Effects of CDR edits in a nanobody against a Streptomyces peptidase inhibitor family I36 protein

The target is a peptidase inhibitor family I36 protein from unclassified Streptomyces; the sequence may be one domain of it.

Target sequence: MRKFWPMVAVGMAAAFLPVAAPQTTAAQELCPPGKFCLFENSNGRGHWASYTSATADVRRQGLTAARADLNASKHAWCLWSQPNYKGTKKVLPRSNQGLHNLGGSFLSAASASTPLC

Starting nanobody (VHH), numbered sequentially along the chain: EVQLVESGGGLVQPGGSLRLSCAASGRTDDVFFMAWFRQAPGQEREFVAGINLYRGSSLYADSVRGRFTNSRDNSKNTLYLQMNSLRAEDTAVYYCAAMTGNATVSRNIAEAMAYWGQGTLVTVSS

Computed backbone of the complex, before any changes:
């Protein structure tokens, strides 16, 4: 509990501070129900896009990379660090738990409902 | 097609209150997020407050947090904005907007809105 916000002492940013009403928060409210959403920045700022099945390259939708996700879909999703489902693979469960920091940069994604994942 | 009609704007003194209404009609079943924006003369349109209609949770711009409150009447398909402790800098045309589930790539919340109302003027002045 950090109360007054001049604090700052903390890292400033943070998130866990009067912004805890997190605008985590903003990203979480903007993903349509039933969709898988990818966000350019790990805090959900910047460009974002929603998907139903797959993207071979998020840059074609205007993201420099996917760095956070919100999975409002009913499926697990796979992400890859390179376009066209190549490079390092990360598997995300079908959990609708708010904005999730991917811990890296990803360029392609596919739903577990597709053979690509 | 969704139509959005704002009402409730007017002249009010600093420290006063107003309640804005946005009546939504038409094919509203795809609308999942509704919001208020405002635009003062010579300024860009800015996000004020919004509500996710499925989660029931609200977002507020920092400049209005604690003073403005969203609410919704589902039986009337109406979004409200209760504005308290009004300040001169709240003077603007206030717009209602709605986002549908046909999401596309968006750079900001305003670009993601599919439908806009015509606006209602709020003037905060002595």
């Amino acid at each position: 509990m950090r109360k007054f916000w001049p604090m700052v002492a903390v890292g400033m940013a943070a998130a866990f501070l009067p912004v805890a009403a997190p605008q985590t928060t903003a990203a979480q409210e903007l993903c349509p129900p039933g969709k898988f959403c990818l966000f350019e920045n790990s805090n959900g700022r910047g460009h974002w896009a929603s998907y139903t099945s797959a993207t071979a390259d998020v840059r074609r939708q205007g993201l420099t990379a996917a760095r956070a996700d919100l999975n409002a879909s009913k499926h697990a999703w796979c992400l890859w660090s390179q376009p066209n489902y190549k490079g390092t693979k990360k598997v995300l469960p079908r959990s609708n738990q708010g904005l999730h920091n991917l811990g890296g940069s990803f360029l392609s994604a596919a739903s577990a409902s597709t053979p690509l994942c | 097609e969704v139509q959005l009609v704002e009402s409730g704007g007017g002249l009010v003194q600093p420290g006063g209150s107003l309640r804005l209404s946005c009546a939504a009609s038409g094919r509203t079943d795809d609308v999942f997020f509704m919001a208020w924006f405002r635009q003062a003369p010579g300024q860009e349109r800015e996000f004020v407050a919004g509500i996710n209609l499925y989660r029931g949770s609200s977002l507020y711009a920092d400049s209005v947090r604690g003073r403005f409150t969203n609410s919704r009447d589902n039986s009337k398909n109406t979004l409200y904005l209760q504005m308290n402790s009004l300040r001169a800098e709240d003077t603007a045309v206030y717009y209602c907007a709605a986002m549908t589930g046909n999401a596309t790539v968006s750079r900001n919340i305003a670009e993601a809105m599919a439908y806009w109302g015509q606006g209602t003027l709020v003037t905060v002045s002595s």

Structures and outcomes alike are computed, not measured: each edit's effect on binding is predicted by scoring interfaces that a model generated.

1. Step 1 makes the edit N52I in CDR2 of the starting design, and it is predicted to destabilize the complex by a large margin. In the starting design, the side chain of binder N52 hydrogen-bonds to the backbone of target E29, a helix residue, and also lies against it. With isoleucine, the model settles on no reliable placement, so no replacement contacts can be described. Isoleucine is nonpolar and cannot make the side-chain hydrogen bond that asparagine makes, which is a likely reason for the loss. The starting design remains the current lead, with N52 in place.

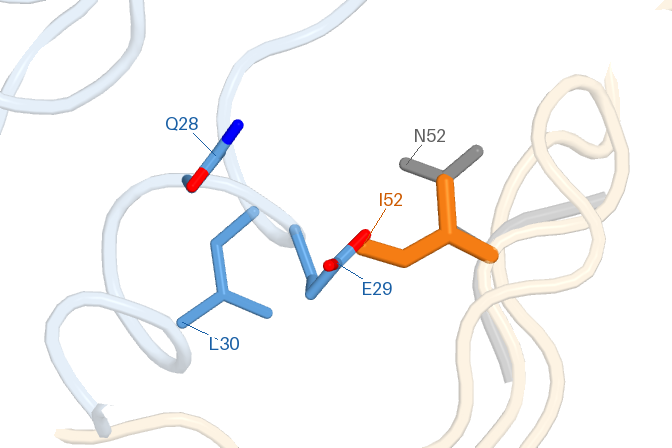
The N52I variant laid onto the earlier design's pose, with the old side chain in gray, the new one in orange and target residues Q28, E29 and L30 in blue. Throughout, dashed lines are the polar contacts of just the one model drawn; the text follows the consensus of the predictions, so the two can differ.

2. Step 2 turns to CDR1 with F32L. The edited binder is much less likely to bind, by the model. In the current lead, F32 contacts four consecutive target residues: L30 at the helix, then C31, P32 and P33 in the loop that follows. This is a largely nonpolar patch, and an aromatic ring covers it broadly. Leucine is also nonpolar, but it is smaller and has no ring, so it probably fills the site less well. The prediction gives no dependable pose for the variant, so which of the four contacts would survive is unknown. F32 stays in the current lead.

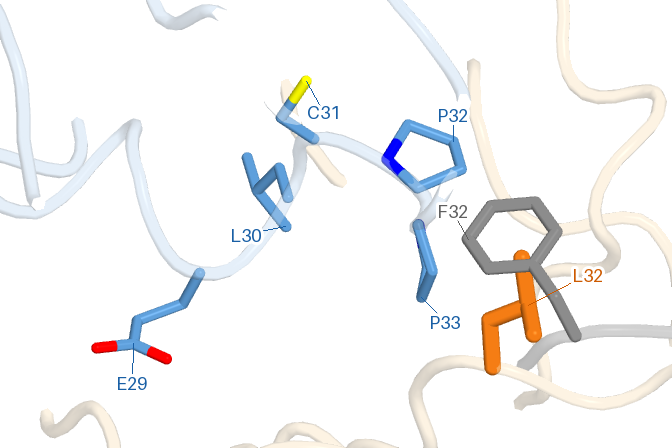
Close-up of F32L with target residues E29, L30, C31, P32 and P33.

3. Step 3 combines two neighboring CDR3 edits, S106H + R107L, and the pair leaves predicted binding about unchanged. In the current lead, S106 forms a backbone-to-backbone hydrogen bond with target W48, a strand residue, and also touches it. R107 lies against target H47 in the adjoining loop. After the edits, H106 still contacts W48 but the backbone hydrogen bond is gone, while L107 keeps the contact with H47. The binder's pose shifts as well. The retained contacts may offset the lost hydrogen bond, but because the edits came together, neither one's separate effect is known. The current lead is not replaced, and both S106 and R107 remain.

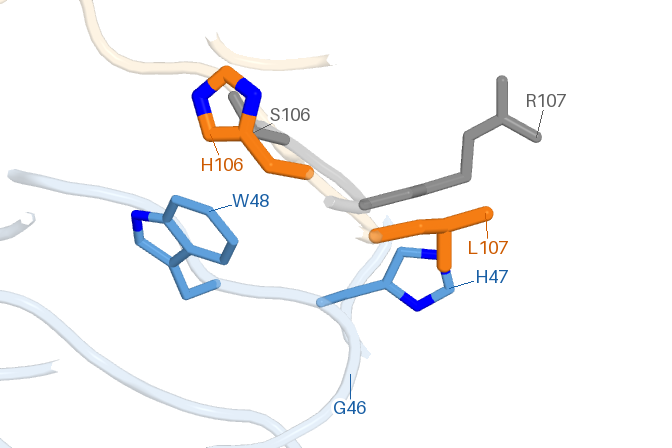
Close-up of S106H + R107L with target residues G46, H47 and W48.

4. Step 4 tests the second of those positions alone, with R107Y. The variant is predicted to bind about as well as the current lead. Arginine is long and positively charged, whereas tyrosine is aromatic and uncharged, yet both lie against target H47. The pose shifts here too. That the contact survives such a change in chemistry suggests that the arginine's charge is not essential at this position. The result is a tie and not a gain, so R107 is carried forward.

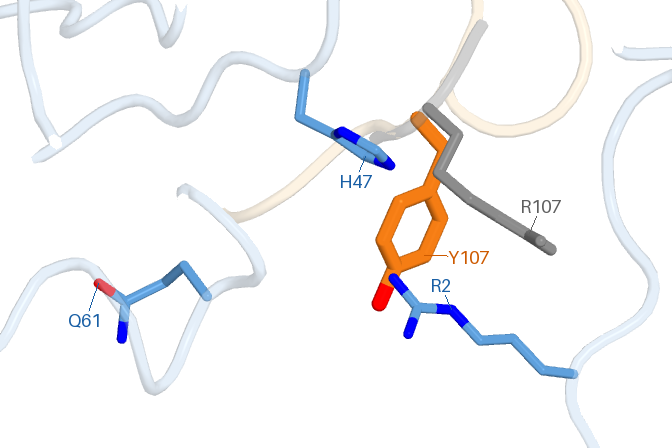
Close-up of R107Y, with the old binder laid onto the new pose and target residues R2, H47 and Q61 drawn.

5. Step 5 returns to CDR2 with N52Y, which is predicted to destabilize the complex strongly. The residue being replaced is again the asparagine whose side chain hydrogen-bonds to the backbone of target E29. Tyrosine, unlike isoleucine, has a polar group, but it is far bulkier than asparagine and places that group at the end of a large ring. A plausible inference is that this position needs a side chain that is both polar and compact. No confident arrangement of the variant is predicted, so it cannot be said where the tyrosine would go. The current lead keeps N52.

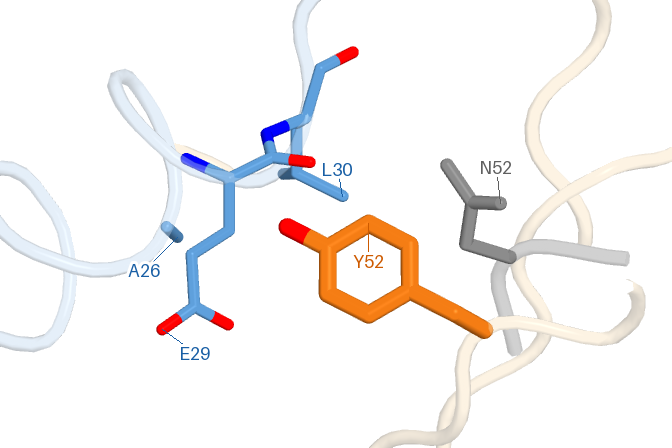
Close-up of N52Y with target residues A26, E29 and L30.

6. Step 6 pairs an edit in CDR1 with one in CDR2, F32G + Y54F. Together they make the binder much less likely to bind, by the model. F32 covers target L30, C31, P32 and P33, and Y54 lies against P33, so both edits affect the same stretch of the target. Glycine has no side chain with which to cover those residues. The change from tyrosine to phenylalanine is milder: it keeps the ring and removes only the hydroxyl group. The loss of the whole phenylalanine side chain may therefore matter more, but this step does not separate the two edits, and the model again yields no trustworthy pose. Neither edit is kept.

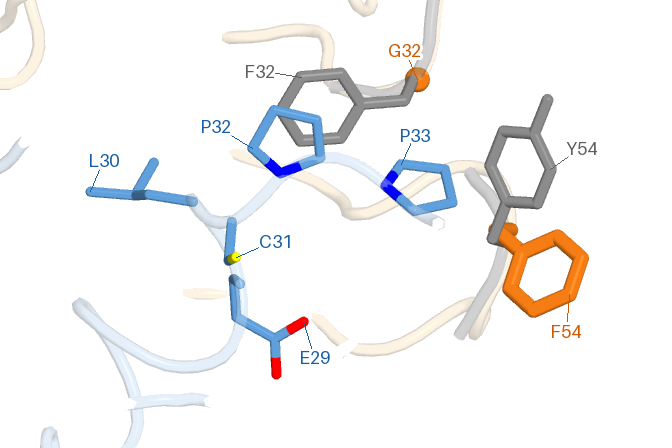
The F32G + Y54F variant laid onto the earlier design's pose, with target residues E29, L30, C31, P32 and P33.

7. Step 7 trims a CDR3 side chain with V105A, and the smaller residue is predicted to stabilize the complex, a plain improvement. Before the edit, V105 contacts target A49, in a strand, and Q61, in a helix. Afterward, A105 contacts the same two residues, and the pose shifts. The list of contacts at this position therefore does not explain the gain. One possibility is that the smaller side chain lets the loop sit more comfortably against the target. V105A is carried forward, and the design containing it becomes the current lead.

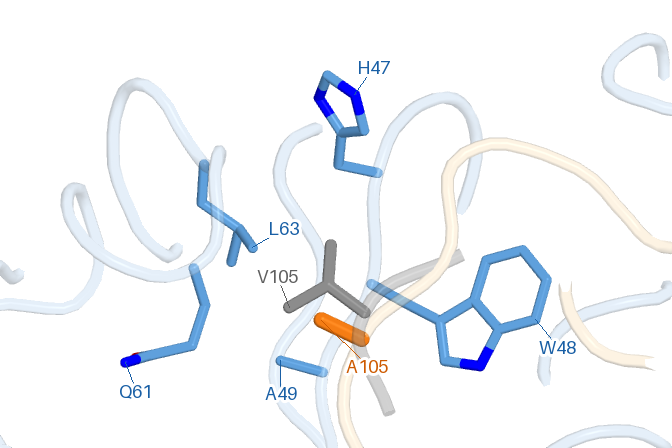
Close-up of V105A with target residues H47, W48, A49, Q61 and L63.

8. Step 8 enlarges a side chain two positions earlier in CDR3, with A103I. By the model, the result is more likely to bind than the current lead, again by a plain margin. In that lead, the backbone of A103 hydrogen-bonds to target S50, a strand residue, while its small side chain makes no listed contact. I103 keeps the backbone hydrogen bond and adds a side-chain contact with target P32 in the loop. Isoleucine and proline are both nonpolar, so the new contact is a reasonable explanation for the gain, although the pose also shifts. A103I joins V105A in the current lead.

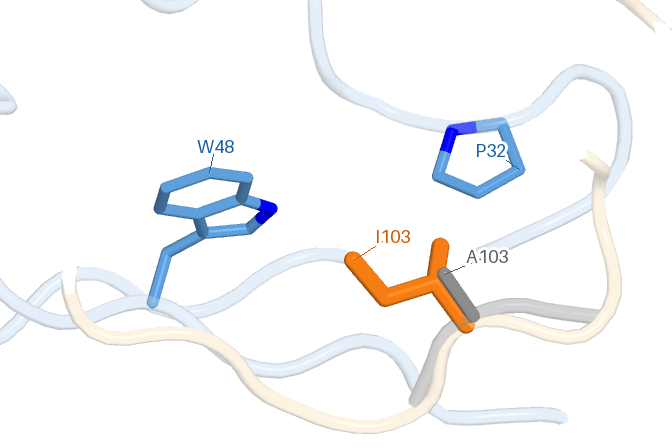
Close-up of A103I with target residues P32 and W48.

9. Step 9 puts valine back at position 105, as A105V, now alongside I103. The edit is predicted to destabilize the complex, plainly but not drastically. A105 contacts target A49 and Q61 in the current lead. V105 keeps Q61 but exchanges A49 for H47, and the neighboring binder residue T104 loses its backbone-to-backbone hydrogen bond with target S50. Valine's extra bulk may disturb the way this part of the loop lies along the strand. That reading agrees with step 7, where alanine also ranks above valine at this position. The current lead keeps A105.

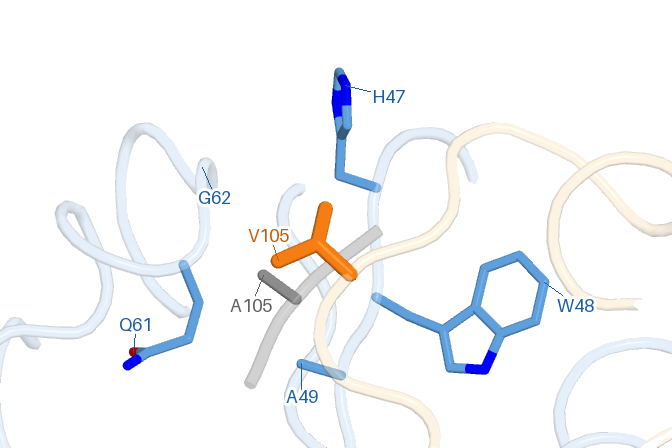
Close-up of A105V with target residues H47, W48, A49, Q61 and G62.

10. Step 10 makes two edits in different loops, S57T in CDR2 and G101K in CDR3. The combination is more likely to bind, by the model, and the improvement is plain. S57 hydrogen-bonds to target E29 in the current lead; T57 instead lies against that residue, with no hydrogen bond listed. At position 101, the backbone hydrogen bond to target K35 is kept, and the new lysine side chain reaches target P33. Glycine has no side chain to make such a contact, so this addition may contribute to the gain. The two edits were not tested apart, however, and the benefit cannot be assigned to either. Both are carried forward, giving a current lead with T57, K101, I103 and A105.

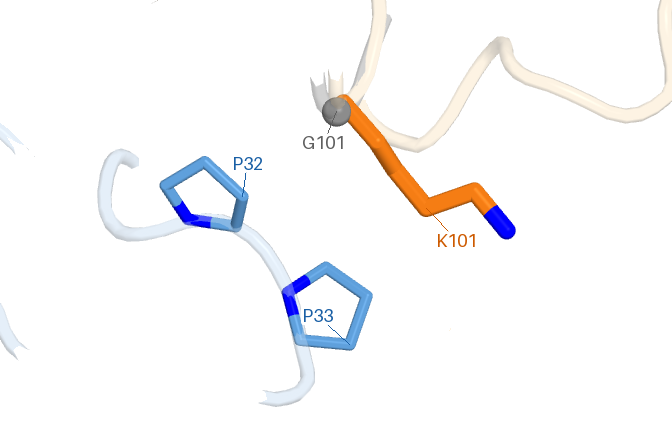
Close-up of the G101K edit with target residues P32 and P33.

11. Step 11 replaces a small CDR3 residue with a long, charged one, S106R, and is predicted to destabilize the complex severely. S106 both touches target W48 and shares a backbone-to-backbone hydrogen bond with it. R106 retains the hydrogen bond but loses the packing contact. Losses also appear elsewhere: F33 no longer contacts target E29, K101 loses its backbone hydrogen bond to K35, and T104 loses its backbone-to-backbone hydrogen bond with S50. The long, charged arginine is probably hard to accommodate beside W48. Size alone may not be the whole problem, since histidine at this position was neutral in step 3, though there it came with R107L and in an earlier lead. S106 stays.

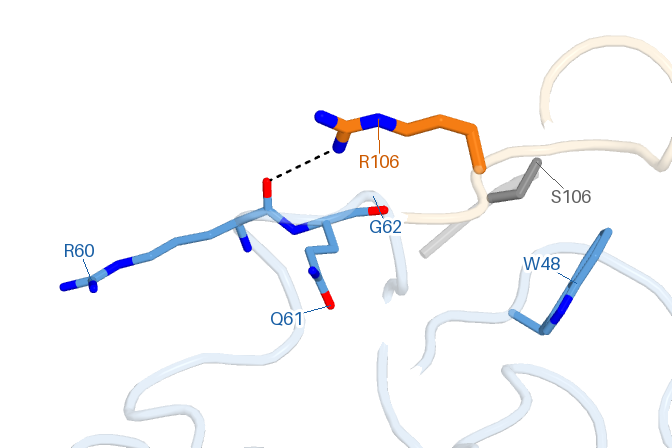
Close-up of S106R, with the old binder laid onto the new pose and target residues W48, R60, Q61 and G62 drawn.

12. Step 12 revisits position 101 with K101P, and the variant is far less likely to bind, by the model. In the current lead, K101 contacts target P33 with its side chain and hydrogen-bonds to K35 through its backbone. P101 contacts P32 instead, and the hydrogen bond is lost. The pose shifts, and the contacts of CDR3 are rearranged: M99 gains contacts with target L30 and W48, while I103 loses both its contact with P32 and its backbone hydrogen bond to S50, and A112 loses W48. Proline is rigid and restricts the backbone, which may prevent the loop from keeping its earlier shape. The new contacts do not make up for the losses in the prediction, and K101 is retained.

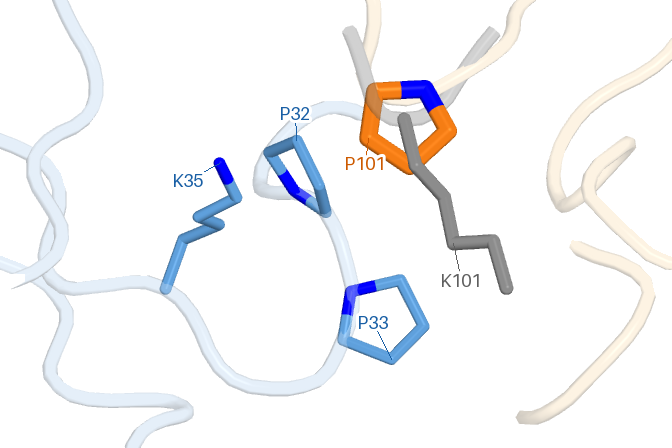
Close-up of K101P with target residues P32, P33 and K35.

13. Step 13 edits CDR1 with F33H, which is predicted to destabilize the complex by a wide margin. F33 contacts target E29 and L30 in the current lead. H33 keeps E29 but loses L30. The pose shifts, and three CDR2 residues, N52, R55 and T57, no longer pack against E29. Histidine is also a ring, but it is smaller and more polar than phenylalanine, so it is probably a poorer partner for the nonpolar L30. The current lead continues with F33.

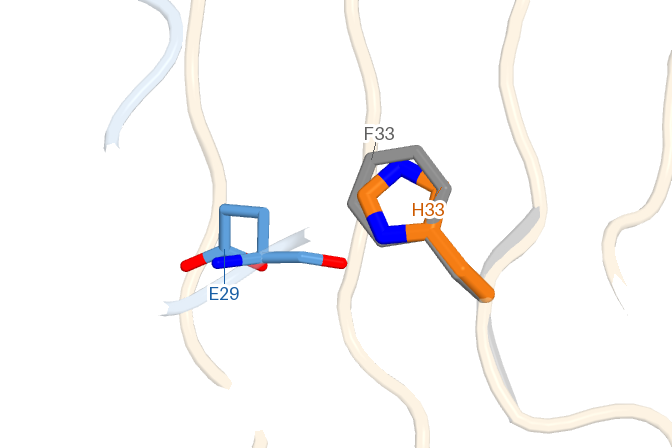
Close-up of F33H, with the old binder laid onto the new pose and target residue E29 drawn.

14. Step 14 adds a single hydroxyl group to the neighboring CDR1 residue, with F32Y. The model makes this variant much less likely to bind. Y32 still touches target L30, C31, P32 and P33, as F32 does, and its side chain even gains a hydrogen bond to the backbone of L30. Nothing in these contacts accounts for so large a loss. The pose does shift, but what makes the shifted arrangement worse is not evident. F32 remains in the current lead.

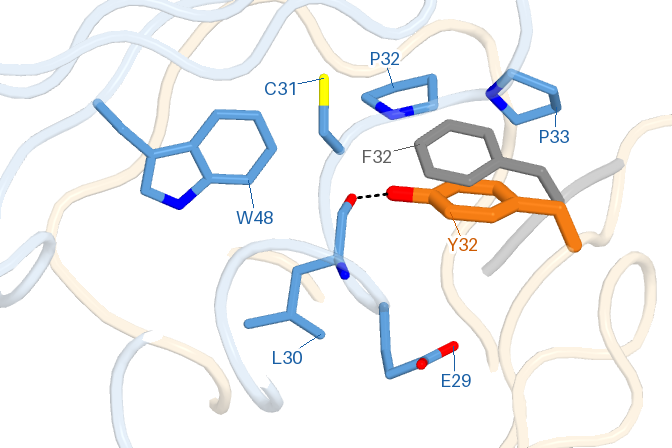
Close-up of F32Y with target residues E29, L30, C31, P32, P33 and W48.

15. Step 15 combines F33V in CDR1 with Y54F in CDR2, and the pair is predicted to destabilize the complex, to a plain rather than a large degree. F33 contacts target E29 and L30; V33 keeps only a marginal contact with E29. F54 still lies against target P33, as Y54 does. Elsewhere, N52 gains a hydrogen bond to E29 and A105 loses its contact with Q61, while the pose shifts. Valine is smaller than phenylalanine and lacks its ring, so the reduced contact at position 33 may account for part of the loss. Because Y54F was not tried alone, its share remains unknown. Neither edit is adopted.

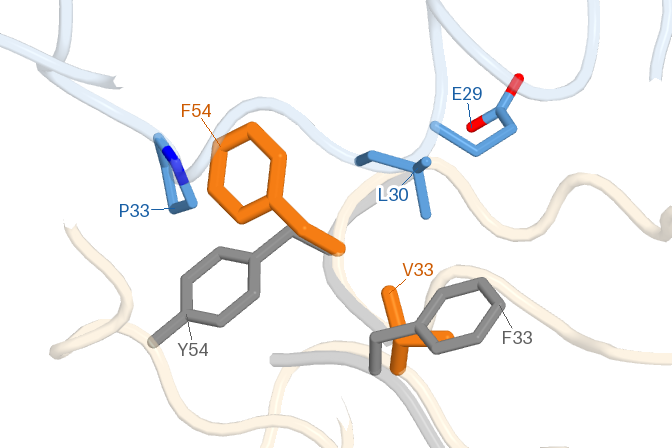
Close-up of F33V + Y54F with target residues E29, L30 and P33.

The overall best is the design reached at step 10, which carries S57T, G101K, A103I and V105A. It is predicted to bind far better than the starting design, and its modelled interface is confident.

Best design: EVQLVESGGGLVQPGGSLRLSCAASGRTDDVFFMAWFRQAPGQEREFVAGINLYRGTSLYADSVRGRFTNSRDNSKNTLYLQMNSLRAEDTAVYYCAAMTKNITASRNIAEAMAYWGQGTLVTVSS

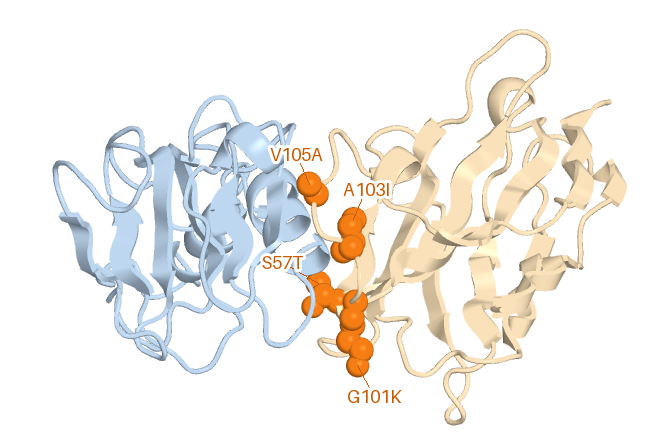
The whole complex of the best design, with the target in pale blue, the binder in pale orange and the side chains that differ from the start shown as orange spheres.

What this target wants from a binder, as far as the predictions favor, begins with two phenylalanines in CDR1. F32 covers the nonpolar stretch L30 to P33, and leucine and tyrosine each rank far below it; glycine also fails there, though only in a pair. F33 lies against E29 and L30. Histidine is much worse at that position, and valine is worse when combined with Y54F.

In CDR2, position 52 favors compact, polar asparagine, whose side chain hydrogen-bonds to the backbone of E29; both isoleucine and tyrosine are strongly disfavored. R55 forms a salt bridge with E29 in the best design, but no edit tests it. Threonine at 57 is supported only together with G101K.

In CDR3, position 105 favors small alanine over valine in both comparisons, and position 103 favors isoleucine, which reaches P32. Lysine at 101 contacts P33 and belongs to a favorable pair, whereas proline there should be avoided. Serine suits position 106 beside W48, and arginine does not. Position 107 is more forgiving: arginine and tyrosine rank about equally against H47, and leucine is tolerated alongside S106H. Overall, the predictions favor keeping the aromatic and polar anchors near E29 and L30, adding nonpolar reach toward the prolines, and avoiding bulk at position 105.